The target was a cupin type-2 domain-containing protein.

Target sequence: MVKNLFSAIPAKLEQEAFNSLLEHNAVKIERIVSEGHTSPESGWYDQDLHEWVLIIQGEGHLEFEDGRIEKMKAGDHLNIPARVKHKVCWTDPNQKTIWLAVFYQD

Starting nanobody, numbered sequentially along the chain: EVQLQASGGGLVQPGGSLRLSCAASGIVVRFYYTSWYRQAPGKQREVVATITTGGSTIYQDSVEGRFTISRDMAKNTVYLQMNSLKPEDTAVYFCNAKSIYYNGPDYWGQGTQVTVSS

The two are predicted to dock like this:
């Protein structure tokens, strides 16, 4: 059945919305919707899965432990290898940012 | 729809063993932190064992050395092997799958009763 990434997005987002689109033994694909939400100031994601992330719409900034900031807008994608610490340091508060995340491992 | 189906509970004598199973559907356990919790009558639910997405394990002090959490990727199932059971282990046991994201989904199964008595 065909589904659409732009549908079923809550009008009000108190926090980021997460929806699993596909889960299979080798891969998980997830939609993430942000609207001004950021990671906790002291919190870093440090997962043991590789994460390929794409912005479908909007803009979001990823901060890495070495101080590097990757500013991403619609169409931009980035692969974050397992155990590379990162966090979301900014998302556009004036629109919904739709991320597509693909988790995989060796 | 996500379902976590816990089973394997029962009545067992002190010193005995049980293996609990948590069969998952709607998610793939590899991508979640999965845990067993327990709740004894009149007590708060407490975490017993966790296995991370990478396979690292963490145990409550009172069960370490006696309980083993594991998973079978082909069956999409998380296990709790409980050895050297004591009356204090009597509780309803629940399985849980938690997103790697701090704000992500948190899924719970129904409980399975474990009773340790002579």

All structures and outcomes described here are model predictions, and none was measured experimentally.

Changing Val28 to Ile in the nanobody's CDR1 left predicted binding essentially unchanged. Both residues made a backbone hydrogen bond to target Glu23 and lay against Glu23 and His24, so the extra carbon apparently added little. The starting design remained the current lead.

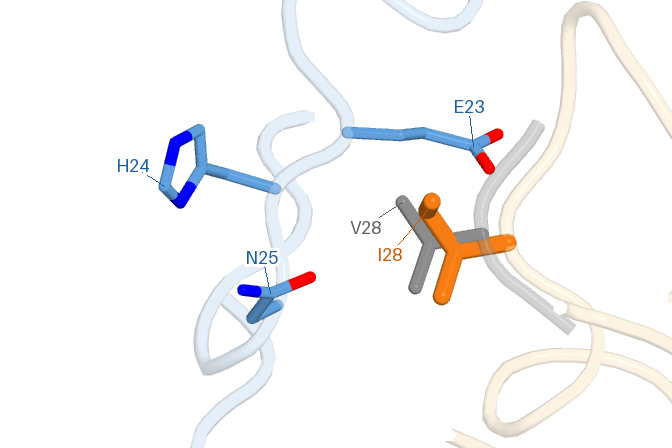
Val28 to Ile beside target Glu23, His24 and Asn25, with the old side chain in gray, the new in orange and target residues in blue. Throughout, dashed lines are the polar contacts of just the one model drawn; the text counts only contacts that most of the models share.

Predicted binding was reduced when Tyr102 to Lys was combined with Gly104 to His in CDR3. Tyr102 had rested on target Pro40 and Tyr45, while Gly104 only grazed target Phe18. The variant could not be placed reliably and was dropped. Either the lost ring or the added bulk at 104 could have been responsible.

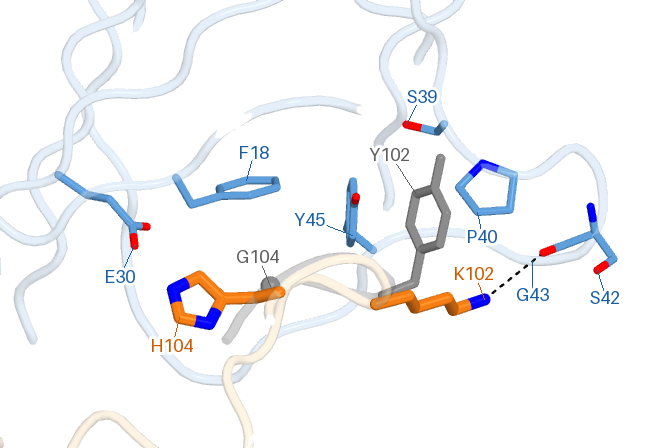
Tyr102 to Lys and Gly104 to His, with target Phe18, Pro40 and Tyr45.

Pairing Thr53 to Ser in CDR2 with Ile100 to Pro in CDR3 reduced predicted binding. Thr53 had hydrogen-bonded to target Asp48 and touched Leu49, whereas serine hardly reached Asp48. Ile100 had leaned on target Gln47 and Phe103, but proline merely brushed Tyr45. Both smaller residues gave up contacts, and neither was kept.

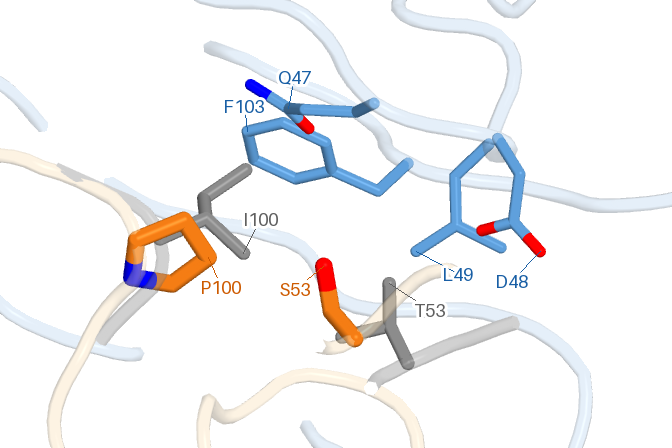
Thr53 to Ser and Ile100 to Pro, with target Gln47, Asp48, Leu49 and Phe103.

With Gly26 to Leu and Arg30 to Asp in CDR1, predicted binding was greatly reduced. Gly26 had made no lasting contact, but Arg30 had hydrogen-bonded to target Gln105 and the backbone of Asn25. No dependable binding geometry emerged, and the pair was discarded. Aspartate cannot donate those bonds and may have suited the acidic surroundings poorly, although leucine could also have distorted the loop.

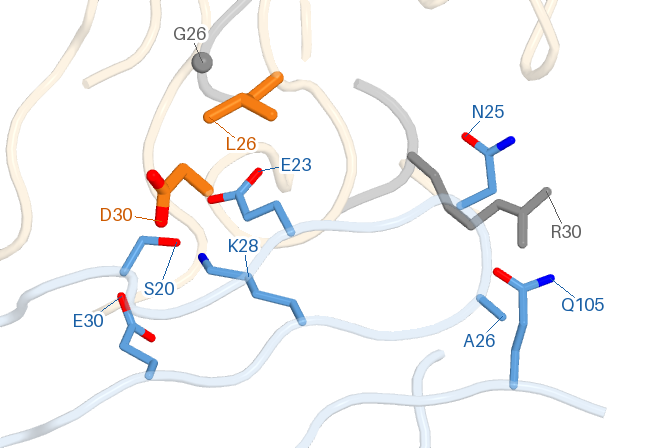
Gly26 to Leu and Arg30 to Asp, laid onto the earlier pose near target Glu23, Asn25 and Gln105.

A variant carrying Phe31 to Asn in CDR1 and Asn103 to Tyr in CDR3 showed sharply reduced predicted binding. Phe31 had nestled among target Asn25, Val27, Lys28, Leu49 and Phe103, and Asn103 had touched target Gln15. The new complex was uncertain and was not pursued. A small amide would probably fill the largely hydrophobic Phe31 site poorly, but its effect was not isolated.

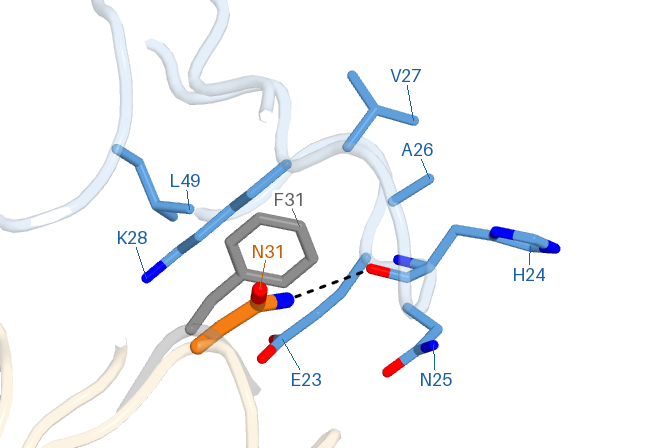
Phe31 to Asn among target Asn25, Val27, Lys28 and Leu49.

Substituting Gly104 to Ala alone reduced predicted binding. The faint contact with target Phe18 disappeared, and in CDR1, Ile27 left target Glu23 while Tyr32 lost its hydrogen bond to target Lys28. These distant changes suggested that glycine allowed a CDR3 conformation that helped seat the whole nanobody. It was retained.

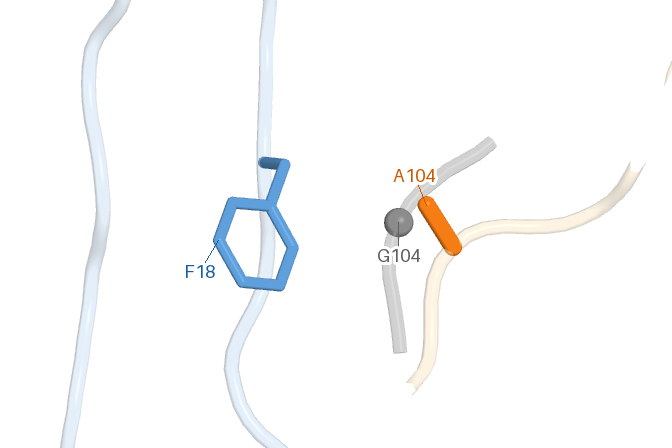
Gly104 to Ala beside target Phe18.

Phe31 to Arg, together with Gly54 to Tyr in CDR2, strongly reduced predicted binding. The lead had used the Phe31 ring for packing and the Gly54 backbone for a hydrogen bond to target Asp48; the variant had no trustworthy pose and was set aside. A polar residue again may have suited position 31 poorly, though crowding by tyrosine could not be excluded.

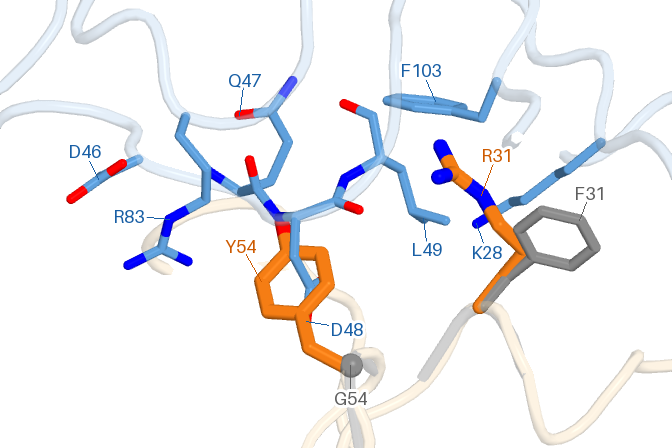
Phe31 to Arg and Gly54 to Tyr, laid onto the earlier pose near target Lys28, Asp48, Leu49 and Phe103.

Predicted binding was markedly reduced by Tyr32 to Gly in CDR1. The tyrosine had lain against target Glu23 and hydrogen-bonded to both Glu23 and Lys28. Without it, the nanobody found no well-defined position, implying that this side chain anchored or stiffened the loop. Tyr32 stayed.

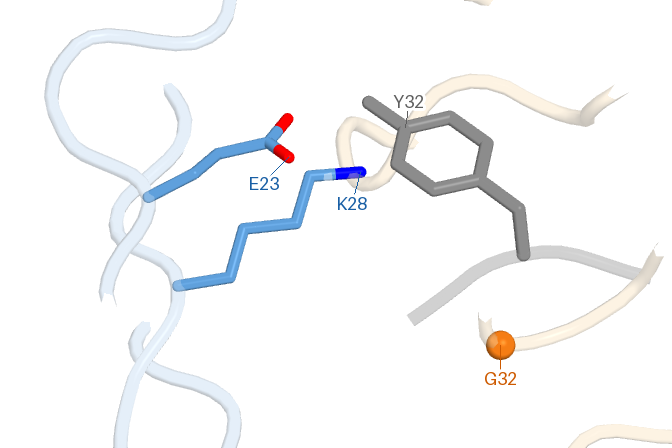
Tyr32 to Gly, laid onto the earlier pose beside target Glu23 and Lys28.

Introducing Val28 to Pro with Arg30 to Ile left predicted binding much reduced. Proline lacks the amide hydrogen that Val28 may have offered target Glu23, and isoleucine cannot reproduce the arginine's hydrogen bonds to target Asn25 and Gln105. The modelled pose was unreliable, and neither substitution was carried forward.

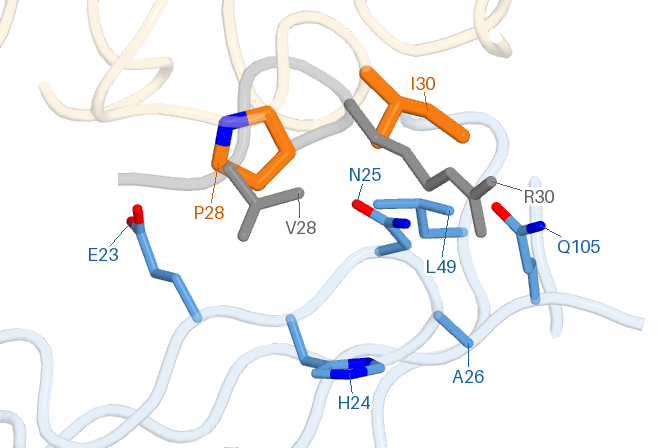
Val28 to Pro and Arg30 to Ile, with target Glu23, His24, Asn25 and Gln105.

For Thr53 to Lys with Tyr101 to Trp in CDR3, predicted binding was severely reduced. Tyr101 had sat among target Phe18, Glu30, Ile32, Tyr45 and Phe103, hydrogen-bonding to Glu51. The variant could not be positioned with confidence and was abandoned. Tryptophan may have been too broad for that pocket, or lysine may have disrupted the Thr53 contact with target Asp48.

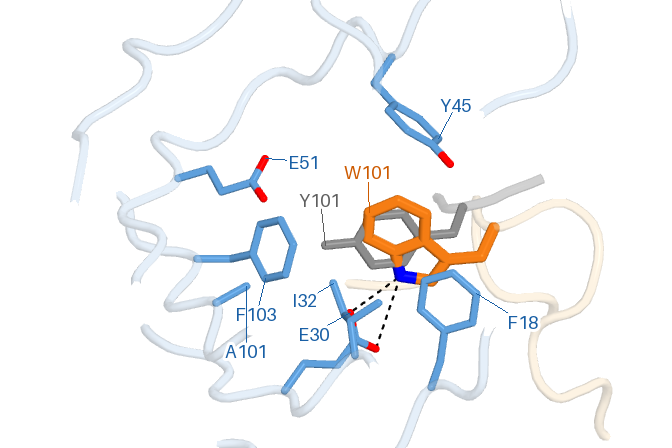
Tyr101 to Trp among target Phe18, Glu30, Ile32, Tyr45, Glu51 and Phe103.

Combining Tyr101 to Arg with Tyr102 to Phe greatly improved predicted binding. Arg101 kept the packing against target Phe18, Tyr45 and Phe103 and formed salt bridges with Glu30 and Glu51, where tyrosine had offered a neutral hydrogen bond to Glu51. A long, cationic side chain seemed well matched to this aromatic, acidic pocket. Phe102 extended its contacts beyond target Pro40 and Tyr45 to Ser39, Gly43 and Trp44, and its backbone hydrogen-bonded to Tyr45. Losing the hydroxyl perhaps let the ring settle closer. The two effects could not be separated, and this variant became the current lead.

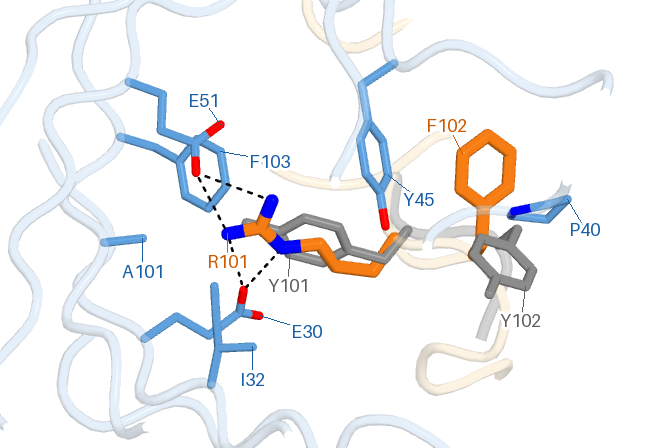
Tyr101 to Arg and Tyr102 to Phe, with target Glu30, Pro40, Tyr45 and Glu51.

On this background, Tyr33 to Lys in CDR1 made no appreciable difference to predicted binding. Tyrosine had only skimmed target Asp46, and lysine formed no stable contact. Elsewhere, Thr53 exchanged packing on target Leu49 for a hydrogen bond to Asp48, and Arg30 lost its bond to target Asn25. Position 33 appeared peripheral, and the lead kept tyrosine.

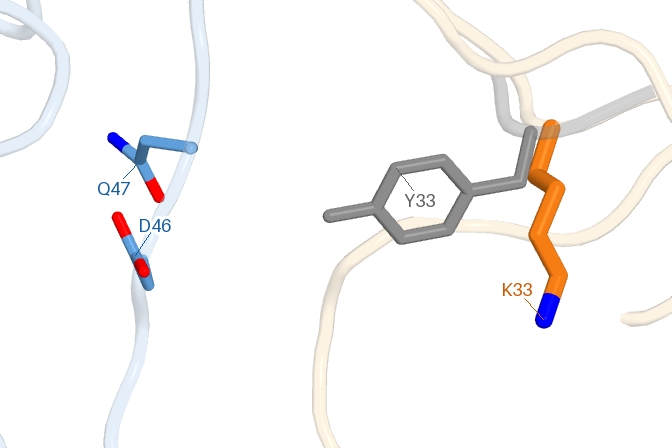
Tyr33 to Lys near target Asp46 and Gln47.

Replacing Phe102 with Gln reduced predicted binding considerably. Glutamine touched only target Pro40, giving up the rest of the packing and the backbone hydrogen bond to Tyr45. A flexible, polar side chain apparently could not cover this loop surface as a flat ring did, so Phe102 was retained.

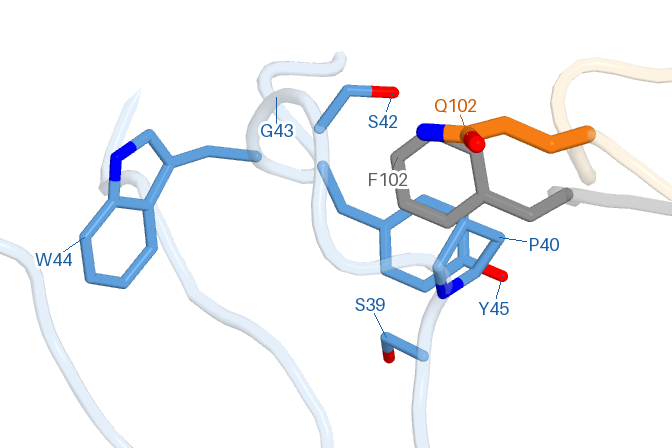
Phe102 to Gln against target Ser39, Pro40, Gly43, Trp44 and Tyr45.

Predicted binding was improved by Gly54 to Asp. In place of the glycine's backbone hydrogen bond to target Asp48, aspartate rested against that residue and formed a salt bridge with target Arg83. Nanobody Arg30 traded its bond to target Asn25 for a salt bridge with Asp48 and packing on Leu49, while Thr53 left Leu49 and hydrogen-bonded to Asp48. These charge pairs plausibly outweighed the cost of bringing two aspartates together. The variant became the current lead.

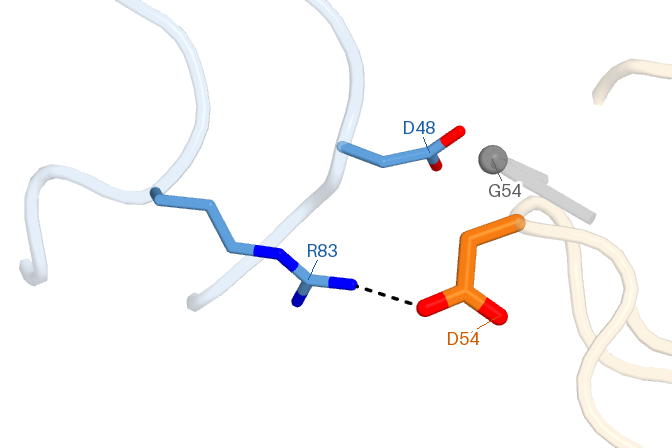
Gly54 to Asp beside target Asp48 and Arg83.

Adding Thr53 to Glu and Gly104 to Lys heavily reduced predicted binding. Glu53 replaced the threonine's hydrogen bond with one to the backbone of target Asp48, touched Gln47 and paired with Arg83, while Lys104 lay against target Phe18. However, the salt bridge from Arg30 to target Asp48 gave way to a backbone hydrogen bond. The new contacts did not explain the outcome; crowded negative charge or the loss of glycine may have contributed. Both substitutions were dropped.

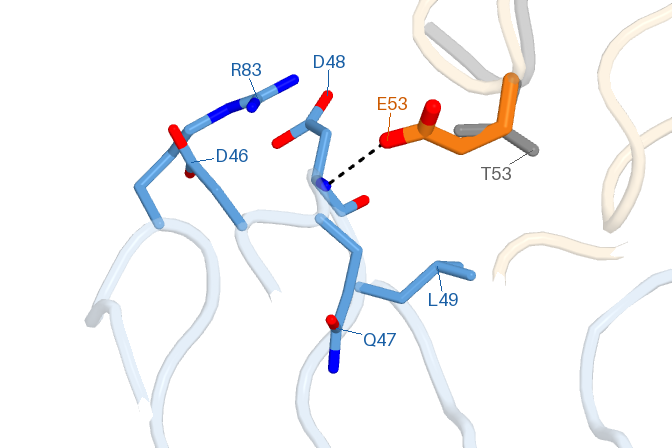
Thr53 to Glu near target Gln47, Asp48 and Arg83.

Val28 to Trp with Phe102 to Leu also left predicted binding substantially reduced. Trp28 preserved the valine's contacts, adding packing on target Asn25 and a hydrogen bond to the Glu23 backbone. Leu102 kept only target Pro40 and Tyr45 and lost the backbone hydrogen bond. Nanobody Arg30 left target Leu49, Asn103 lost a hydrogen bond to target Gln15, and Asp54 gained a backbone bond to target Asp48 but approached its like charge. The weaker coverage by leucine was a plausible, though not isolated, cause, and the lead stood.

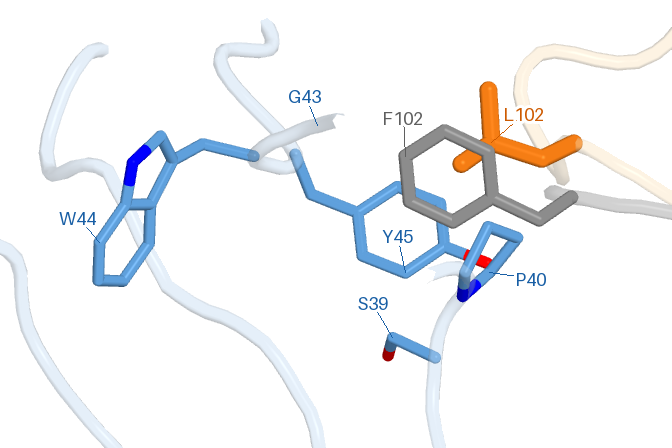
Phe102 to Leu against target Ser39, Pro40, Gly43, Trp44 and Tyr45.

The best design overall carried Gly54 to Asp, Tyr101 to Arg and Tyr102 to Phe. Its predicted binding was greatly improved over the start, and its interface was modelled with confidence.

Final nanobody sequence: EVQLQASGGGLVQPGGSLRLSCAASGIVVRFYYTSWYRQAPGKQREVVATITTDGSTIYQDSVEGRFTISRDMAKNTVYLQMNSLKPEDTAVYFCNAKSIRFNGPDYWGQGTQVTVSS

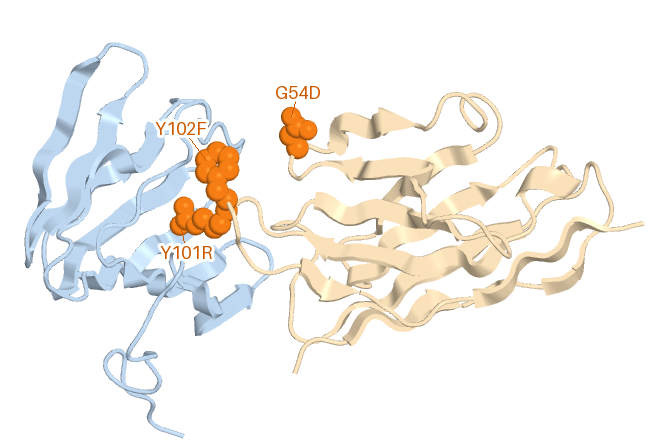
The final complex, with the target in pale blue, the nanobody in pale orange and the substituted side chains as orange spheres.

In CDR3, the predictions favored arginine at 101, reaching target Glu30 and Glu51 through an aromatic pocket, and phenylalanine at 102 against the target's Pro40 to Tyr45 loop, alongside Ile100 and a glycine at 104. In CDR2, they favored Thr53 bonded to target Asp48 and a short acidic residue at 54 facing target Arg83. In CDR1, they supported Arg30 paired with target Asp48, a hydrophobic ring at 31 near target Val27, Leu49 and Phe103, and Tyr32 bridging target Glu23 and Lys28. Isoleucine at 28 and lysine at 33 were tolerated without gain. The clearest things to avoid were removing Tyr32, placing a polar, non-aromatic residue at 102 and adding a side chain at 104. Polar residues at 31, proline at 28 or 100, tryptophan at 101 and replacements of Arg30 or Thr53 were also disfavored, although each was tested only alongside another substitution.